The starting design is an antibody Fv that sits against a helix and the neighbouring loops of its target, a bacterial capsular biosynthesis protein.

Target sequence: MMDSFKEGGKKFVFDIDGVIALKREDLDYSQAQPNEKMIRIINALHDMGNTIALFTARGYVTGIDWSDVTKDQMERWGVKYDKLIMGKPNADYYVDDKNLNVEQLYDIFEE

Starting design: VH: EVQLVESGGGLVQPGKSLKLSCEASGFTFSLLNMHWVRQAPGRGLESVAYINDDESNTKYADAVKGRFTVSRDNAKNLLFLQMNILKSEDTAMYYCARLLSGRPYWGQGTMVTVSS VL: DIQMTQSPSSLPASLGDRVTINCQASQDIYKLLNWYQQKPGKAPKLLIYYATRLADGVPSRFSGSGSGRDSSFTISSLESEDIGSYYCQQNGKGRETFGPGTKLEIK

The predicted pose of the binder on its target:
């Protein structure tokens, strides 16, 4: 159990599609639906005094600026965040030594 | 409730400067992209300037590049448009706008008249 | 910058007519296109967003279609309160830009 982030003061960077939003097969992000379990976790982390950044590959392939669509969704879904960062490279895999996967967060927050 | 209130318009002579302000309330201003849009009397809408949440990305209409500067103060919920070297064709109603997808909000506008 | 064109520039029509306004972007903007109505002396009012979605409180006689570079806006049966100017606006690339507008008038 990773108890240290329950004390606040940490910085978290979350992907959107497949994490905050349910994963879609197409690139029409206006159709995205909220992942309510993950949104509860993000909001709990923010309420504990952590900084939440969102980092998305939306529009990387097409050059379309999805930032206002994404900001609208985060507001409508009630996501508590401090910064939205566009321009994450599109990739098949992301490898990082600081990574938490979705299932680890569900286990920690008993979702 | 969302509010956007523009101020700073008026009558100015060509070549002079004017600074417009927009005070925002009822939403988290510091997270959102903001816009200045103008409309000359009897003419269509023209986007003048764009600024993202942290000022790292600004864009301007060609007609105002090098003369106008958009900026923001997120601590005070203020959006600004510095207009230098004003020309008669800059005469227009200037709107502050939050163009969030599906839920845009436009201020009432402030009139700028550039005339001798 | 993305240039937007709009046709027709002026549209005289009779009450009850089906009215269509066309919009074209200089680059692919997918469905990131809005339609606004503007009455004289008033701020623009959003009618359609994401090319096809009706904004809250907008009557169902209004509709939009299109993707990529080409979009259209339709009033299925013109009513007297629909008189005004109509603008398409892209928010898919760069600085948001507007079409030149269409004045809708009663014949």
């Amino acid at each position: 159990m990773m108890d240290s982030f329950k004390e606040g003061g940490k910085k978290f960077v979350f992907d959107i599609d497949g994490v905050i939003a349910l994963k879609r097969e197409d690139l029409d992000y206006s159709q995205a639906q909220p992942n309510e379990k993950m949104i509860r976790i993000i909001n709990a982390l923010h309420d504990m005094g952590n900084t939440i950044a969102l980092f998305t590959a939306r529009g990387y392939v097409t050059g379309i600026d999805w930032s206002d669509v994404t900001k609208d969704q985060m507001e409508r879904w009630g996501v508590k965040y401090d910064k939205l960062i566009m321009g994450k490279p599109n990739a098949d895999y992301y490898v990082d030594d600081k990574n938490l996967n979705v299932e680890q967060l569900y286990d920690i927050f008993e979702e | 409730e969302v509010q956007l209130v523009e101020s700073g318009g008026g009558l100015v002579q060509p070549g002079k400067s004017l600074k417009l302000s927009c005070e925002a309330s009822g939403f988290t201003f510091s997270l959102l992209n903001m816009h200045w849009v103008r409309q000359a009397p009897g003419r269509g809408l023209e986007s003048v300037a764009y600024i993202n949440d942290d000022e790292s990305n600004t864009k301007y209409a060609d007609a105002v590049k090098g003369r106008f500067t958009v900026s923001r103060d997120n601590a005070k919920n203020l959006l600004f448009l510095q207009m230098n070297i004003l020309k008669s064709e800059d005469t227009a109603m200037y709107y502050c706008a939050r163009l969030l997808s599906g839920r845009p909000y436009w201020g009432q506008g402030t009139m700028v008249t550039v005339s001798s | 910058d993305i240039q937007m064109t709009q046709s027709p520039s002026s549209l005289p029509a009779s009450l009850g007519d089906r009215v269509t306004i066309n919009c074209q972007a200089s680059q692919d903007i997918y469905k990131l296109l809005n339609w606004y109505q503007q009455k004289p002396g008033k701020a623009p009012k959003l009618l359609i967003y994401y090319a096809t979605r009706l904004a809250d409180g907008v009557p169902s006689r209004f509709s939009g279609s299109g993707s990529g570079r080409d979009s259209s806006f339709t009033i299925s049966s013109l009513e007297s309160e629909d008189i005004g100017s109509y603008y398409c606006q892209q928010n898919g690339k760069g600085r948001e830009t507007f079409g030149p507008g269409t004045k809708l008038e009663i014949k």

Every structure and outcome here comes from computational prediction, and none from an experiment. Binder residues are marked HC (heavy chain) or LC (light chain), and unmarked residues belong to the target. Numbering runs sequentially along each chain, not by an antibody scheme.

HC Leu31 rests on Tyr81 and Asp82, while HC Asp53 and HC Asp54 form salt bridges with Lys83. HC Asn33 and CDR-H3 meet the helix running from Ser67 to Arg76. The light chain covers Asp28, Ser30 and the loop from Ile64 to Trp66. Each trial mutates the parent sequence, meaning the best design so far.

## Trial 1: Aromatic side chains

What happens on changing HC leucine 31 and HC leucine 99 to phenylalanine, LC tyrosine 30 to tryptophan and LC tyrosine 50 to phenylalanine?

The modelled interface deteriorates sharply, and the parent sequence stays. Larger rings may crowd Tyr81 or Trp66, where HC Leu31 and LC Tyr30 respectively sit. However, the mutant cannot be placed reliably on the target, so its contacts offer no explanation.

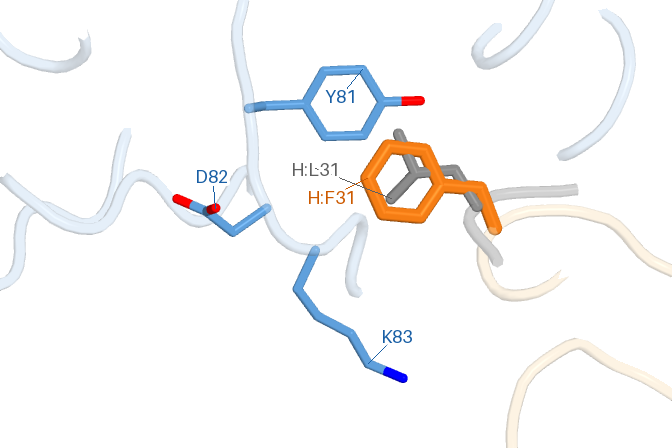
HC leucine 31 to phenylalanine near Tyr81, Asp82 and Lys83, with the old side chain gray, the new one orange and target residues blue. Each close-up shows one of several predicted models, with close polar atoms joined by dashes; the text follows the consensus of the predictions, so the two can differ.

## Trial 2: Charge in CDR-L3

How does LC glutamate 96 to arginine fare?

It is predicted to bind better and becomes the parent sequence. The glutamate holds a negative charge close to Asp68, whereas arginine forms salt bridges with both Asp65 and Asp68. Turning repulsion into attraction at this acidic patch probably explains the gain.

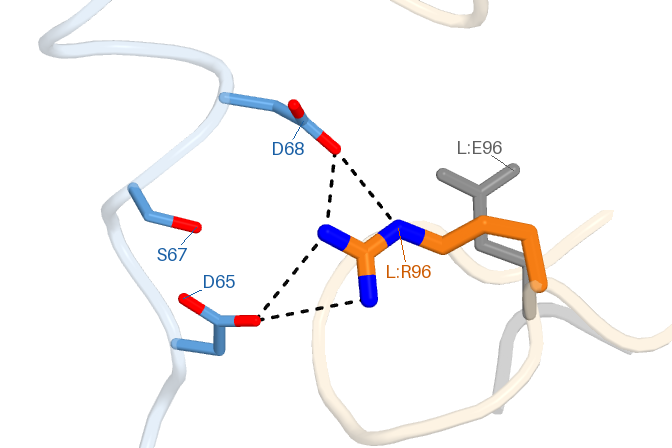
LC glutamate 96 to arginine, with Asp65, Ser67 and Asp68.

## Trial 3: Across three loops

What follows from HC leucine 32 to isoleucine, HC arginine 98 to leucine, HC serine 101 to threonine and LC leucine 32 to proline?

The set is predicted to be very damaging and is dropped. In the parent sequence, HC Arg98 pairs with Glu75, and LC Leu32 lies against Ile64 and Trp66. Leucine cannot form that salt bridge and proline may distort CDR-L1, but without a dependable pose these remain guesses.

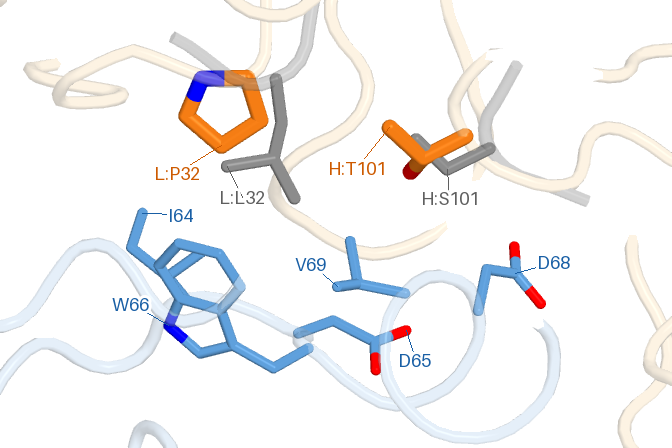
HC serine 101 to threonine and LC leucine 32 to proline, near Ile64, Trp66 and Val69.

## Trial 4: Moving a glycine

Does LC tyrosine 30 to glycine, with LC glycine 92 to alanine, help or hurt?

The pair is expected to hurt and is not kept. LC Gly30 loses the tyrosine's packing on Trp66 and only grazes Ile64, which also loses contact with LC Lys93. LC Ala92 preserves the backbone hydrogen bond to Asp65, so the missing ring is the likelier cause.

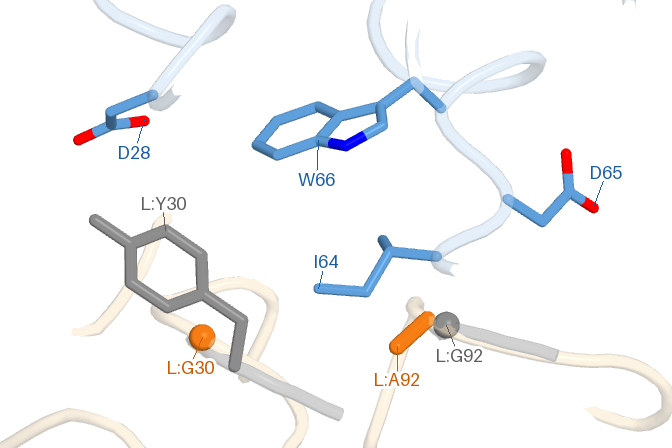
LC tyrosine 30 to glycine and LC glycine 92 to alanine, near Ile64, Asp65 and Trp66.

## Trial 5: An aliphatic side chain

What about LC tyrosine 30 to leucine alone?

This is a predicted loss, leaving the parent sequence unchanged. Leucine still meets Trp66 and adds Ile64, while LC Arg53 trades a hydrogen bond to Ser30 for one to Gln31. The contacts do not clearly explain the result, though a flat ring may suit this surface better.

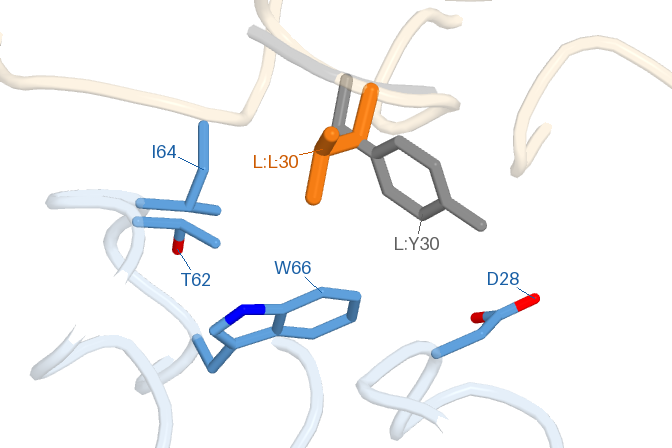
LC tyrosine 30 to leucine, with Asp28, Thr62, Ile64 and Trp66.

## Trial 6: CDR-L2 and CDR-L3

How does the design respond to LC tyrosine 50 to tryptophan and LC glycine 92 to serine?

It is predicted to bind worse, so both are discarded. In the parent sequence, LC Tyr50 hydrogen-bonds to Asp28 and Ser30. Tryptophan lies against Leu27, Asp28 and Trp66 but makes neither bond. LC Ser92 retains the backbone bond to Asp65, which suggests, without proving, that the lost tyrosine hydroxyl matters.

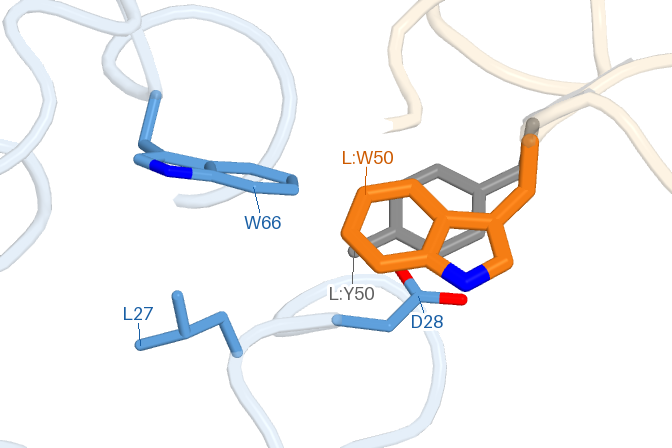
LC tyrosine 50 to tryptophan near Leu27, Asp28 and Trp66, with the old binder laid onto the new pose.

## Trial 7: The edge of CDR-L1

What does LC aspartate 28 to tryptophan do?

It is predicted to be tolerated, with no clear gain, and is not adopted. Aspartate only brushes Ile64, while tryptophan packs against Thr62 and Ile64. LC Lys93 loses its own contact with Ile64, so the new packing may merely replace the old.

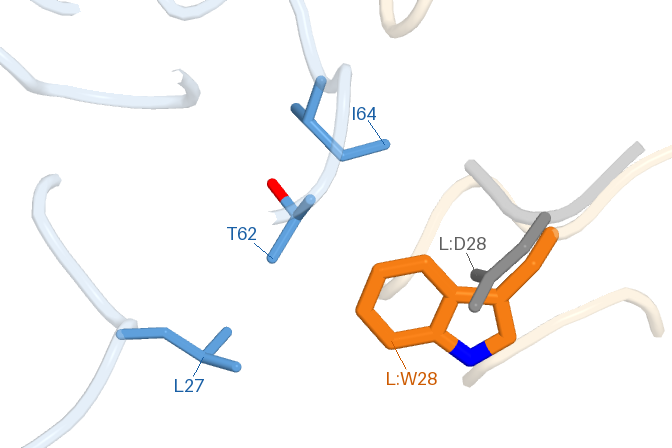
LC aspartate 28 to tryptophan, with Leu27, Thr62 and Ile64.

## Trial 8: Both CDR3 loops

What comes of HC serine 101 to glutamine with LC glycine 92 to alanine?

The modelled interface holds about level, and the parent sequence stays. HC Gln101 touches Val69 as serine does, and LC Ala92 keeps the backbone bond to Asp65. The HC Arg98 bridge to Glu75 and the LC Lys93 contact with Ile64 disappear without evident net cost.

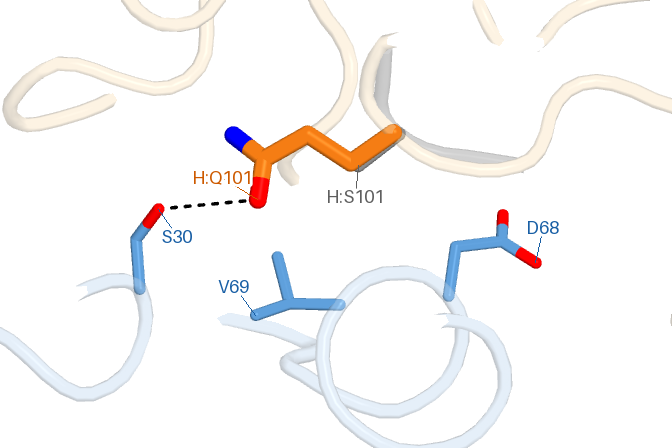
HC serine 101 to glutamine, with Ser30, Asp68 and Val69.

## Trial 9: A pair in CDR-H1

What is the effect of HC serine 30 to arginine and HC leucine 32 to tyrosine?

The modelled interface improves, and both mutations carry forward. Where serine has no steady partner, HC Arg30 forms a salt bridge with Asp82 and a hydrogen bond to its backbone. HC Tyr32 keeps leucine's packing on Lys71 and adds a hydrogen bond to Glu75. HC Asp53 also gains a bridge to Lys71. Reaching more acidic residues plausibly helps, though neither mutation is tested alone.

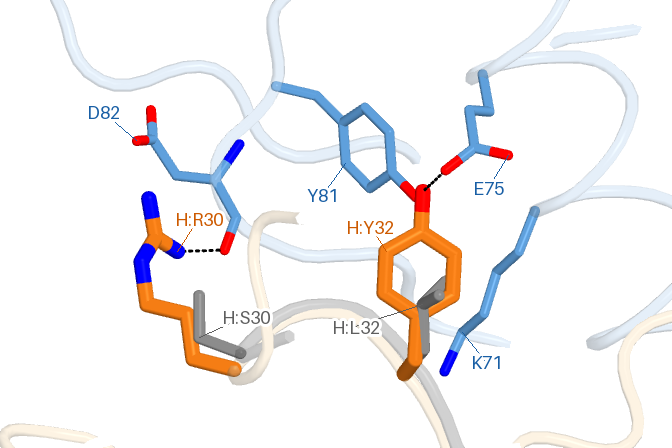
HC serine 30 to arginine and HC leucine 32 to tyrosine, near Lys71, Glu75 and Asp82.

## Trial 10: Ring to amide

Does HC tyrosine 32 to glutamine change the prediction?

Predicted binding is about the same, and tyrosine is retained. Glutamine only skims Lys71 and Glu75, but HC Asn33 regains a bond to Ser67 and HC Arg103 a bridge to Asp72. Either these compensate, or the previous gain owes more to HC Arg30.

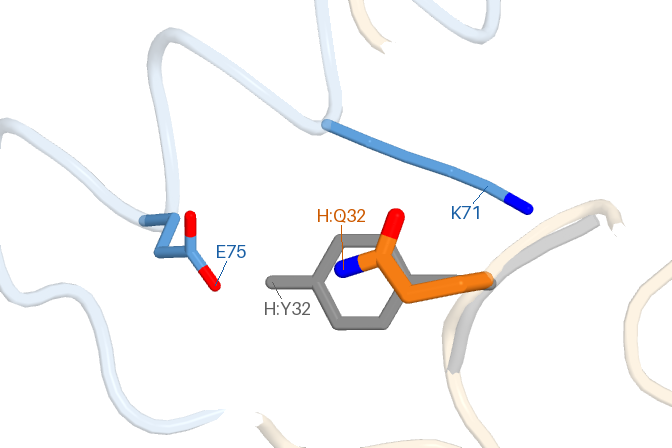
HC tyrosine 32 to glutamine, with Lys71 and Glu75.

## Trial 11: Against the helix

How does HC leucine 100 to tyrosine turn out?

It is predicted to be damaging, so leucine stays. Leucine lies across Asp68, Lys71 and Asp72. Tyrosine gains a hydrogen bond to Glu75 but leaves Lys71, and neighbouring contacts with Asp68 and Val69 are lost. The larger ring probably disturbs a close fit.

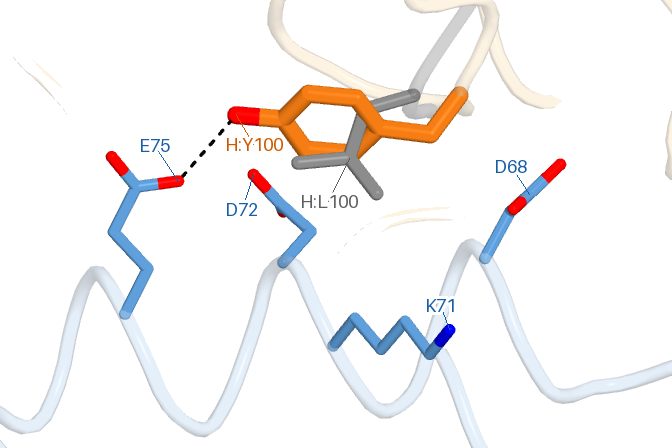
HC leucine 100 to tyrosine, with Asp68, Lys71, Asp72 and Glu75.

## Trial 12: Around Val69

What results from HC serine 101 to arginine and LC leucine 32 to phenylalanine?

A large predicted loss rules the pair out. Both positions keep their partners, and HC Arg101 adds packing on Asp68 and a bond to the Asp65 backbone. Yet HC Asn33 loses its bond to Asp68, HC Leu100 leaves Lys71, and LC Arg53 releases the Ser30 backbone. The added bulk may displace these neighbours.

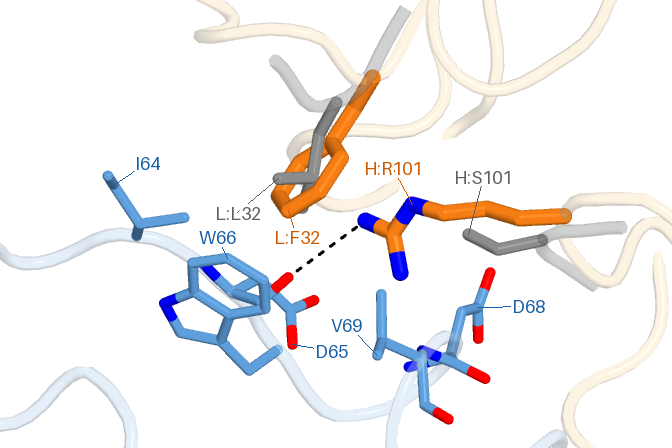
HC serine 101 to arginine and LC leucine 32 to phenylalanine, near Asp65, Trp66 and Val69.

## Trial 13: Shape and polarity

What happens with HC leucine 31 to phenylalanine, HC asparagine 33 to proline, HC aspartate 53 to asparagine and LC leucine 32 to threonine?

The design is predicted to bind far worse and is set aside. HC Phe31 loses the packing on Tyr81 and Asp82, HC Pro33 the hydrogen bonds to Asp68 and Lys71, and HC Asn53 the bridges to Lys71 and Lys83. LC Thr32 retains only Ile64. The pose also shifts and HC Arg30 leaves Asp82, so no single cause stands out.

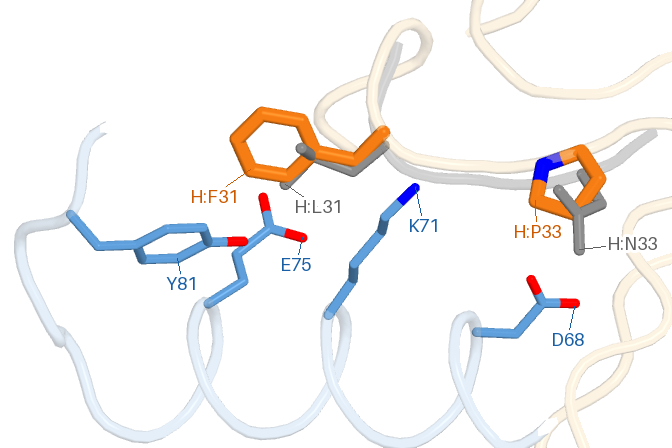
HC leucine 31 to phenylalanine and HC asparagine 33 to proline near Asp68, Lys71 and Tyr81, with the old binder laid onto the new pose.

## Trial 14: CDR-H2 and the light chain

How do HC aspartate 53 to glutamate, LC aspartate 28 to proline, LC arginine 53 to tyrosine and LC glycine 92 to asparagine fare together?

The modelled interface deteriorates, and none is kept. HC Glu53 bridges to Lys71 but no longer to Lys83, hinting that length matters as well as charge. LC Tyr53 bonds to Gln31 instead of Ser30, and LC Asn92 keeps the Asp65 backbone bond. LC Pro28 has no steady contact, while nearby LC Tyr30 moves from Asp28 and Trp66 to Ile64. Several of these changes could contribute.

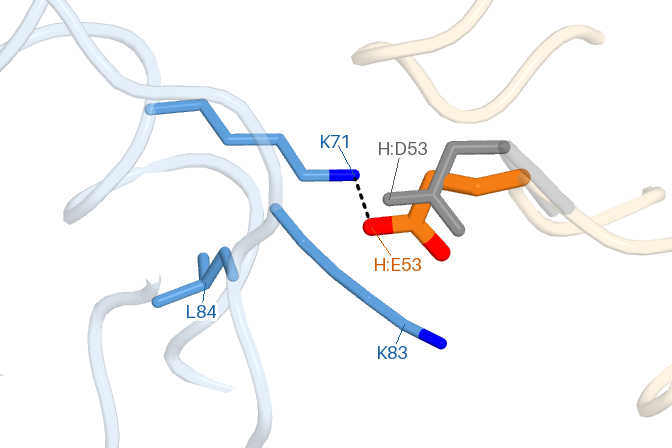
HC aspartate 53 to glutamate, with Lys71, Lys83 and Leu84.

## Trial 15: Small side chains

What follows from HC glycine 102 to serine, LC lysine 31 to asparagine, LC asparagine 91 to serine and LC glycine 92 to alanine?

The combination is predicted to be advantageous and becomes the parent sequence. HC Ser102 replaces glycine's backbone bond to Arg76 with backbone and side-chain bonds to Asp72. LC Asn31 hydrogen-bonds to Asp28 and Ser30, where lysine has no lasting contact. LC Ala92 adds packing on Ile64, and LC Ser91 remains marginal, near Asp65. Short polar groups seem to suit these sites, but the credit belongs to the set.

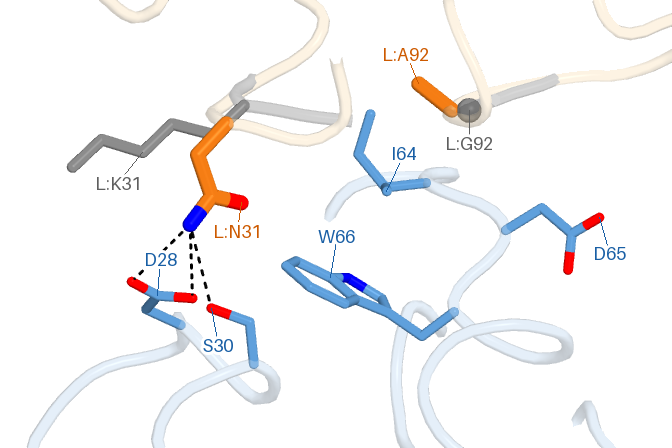
LC lysine 31 to asparagine and LC glycine 92 to alanine, near Asp28, Ser30, Ile64 and Asp65.

## Trial 16: Facing Asp82

What do HC arginine 30 to asparagine and HC leucine 31 to alanine do?

They are expected to hurt badly and are rejected. HC Asn30 loses arginine's hold on Asp82. HC Ala31 keeps the backbone bond to Lys71 but no longer packs against Tyr81 and Asp82. Both side chains appear too short to engage this loop.

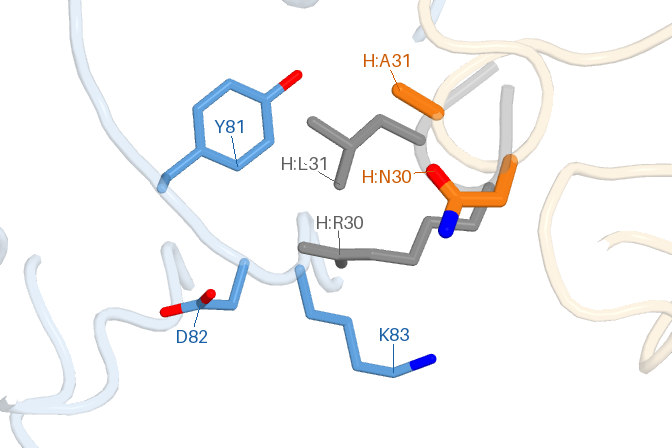
HC arginine 30 to asparagine and HC leucine 31 to alanine, near Tyr81, Asp82 and Lys83.

## Trial 17: Charge in CDR-H2

What is the effect of HC aspartate 53 to asparagine and HC aspartate 54 to serine?

The predicted loss is large, and the parent sequence stands. The salt bridges to Lys71 and Lys83 vanish, leaving HC Asn53 just brushing Lys71 and HC Ser54 without a steady partner. Neutral polar groups apparently cannot replace negative charge beside these lysines.

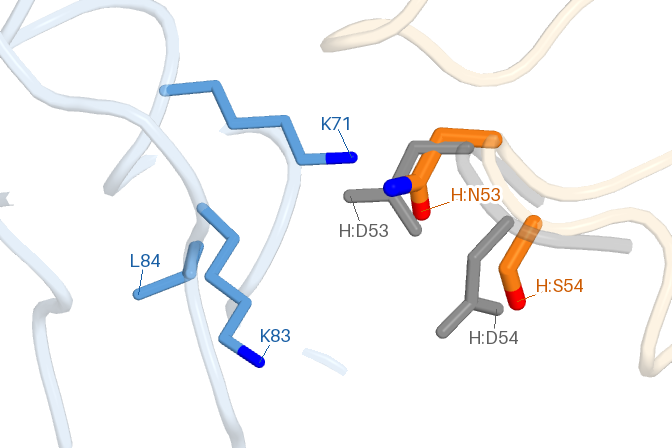
HC aspartate 53 to asparagine and HC aspartate 54 to serine, near Lys71, Lys83 and Leu84.

## What the target favors

The best design comes from trial 15 and also carries the mutations of trials 2 and 9. It is predicted to bind far better than the start, with a confidently modelled interface.

Final design: VH: EVQLVESGGGLVQPGKSLKLSCEASGFTFRLYNMHWVRQAPGRGLESVAYINDDESNTKYADAVKGRFTVSRDNAKNLLFLQMNILKSEDTAMYYCARLLSSRPYWGQGTMVTVSS VL: DIQMTQSPSSLPASLGDRVTINCQASQDIYNLLNWYQQKPGKAPKLLIYYATRLADGVPSRFSGSGSGRDSSFTISSLESEDIGSYYCQQSAKGRRTFGPGTKLEIK

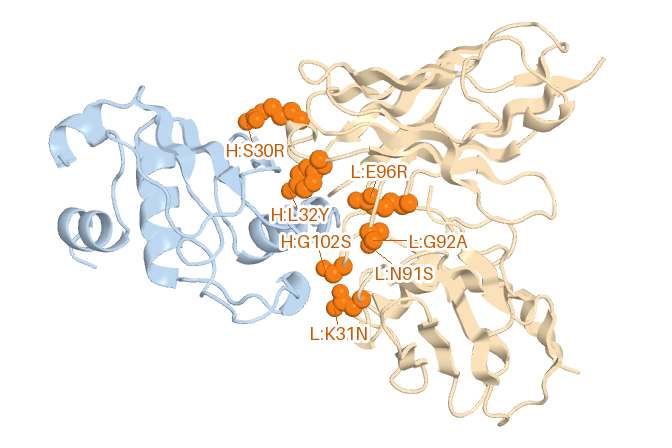
The final complex, with the target pale blue, the binder pale orange and side chains that differ from the start as orange spheres.

The predictions favor matching charge patch by patch: LC Arg96 beside Asp65 and Asp68, HC Arg30 beside Asp82, and HC Asp53 and HC Asp54 at the patch formed by Lys71 and Lys83. Of the gains, only that of LC Arg96 is isolated by a single mutation.

They also favor leucine-sized packing at HC 31, HC 100 and LC 32, and tyrosines at LC 30 and LC 50. Short hydrogen-bonding side chains complete the site, with HC Asn33 and HC Ser102 on the helix and LC Asn31 at Asp28 and Ser30. HC 32 and LC 28 allow some variation.

The models argue against an acid at LC 96, neutralizing the CDR-H2 aspartates, shortening HC 30 and HC 31 together, and crowding the helix with bulky residues. Prolines in the contact loops appear only in combinations predicted to hurt. A new contact seems to offer little when it costs a neighbour an existing one.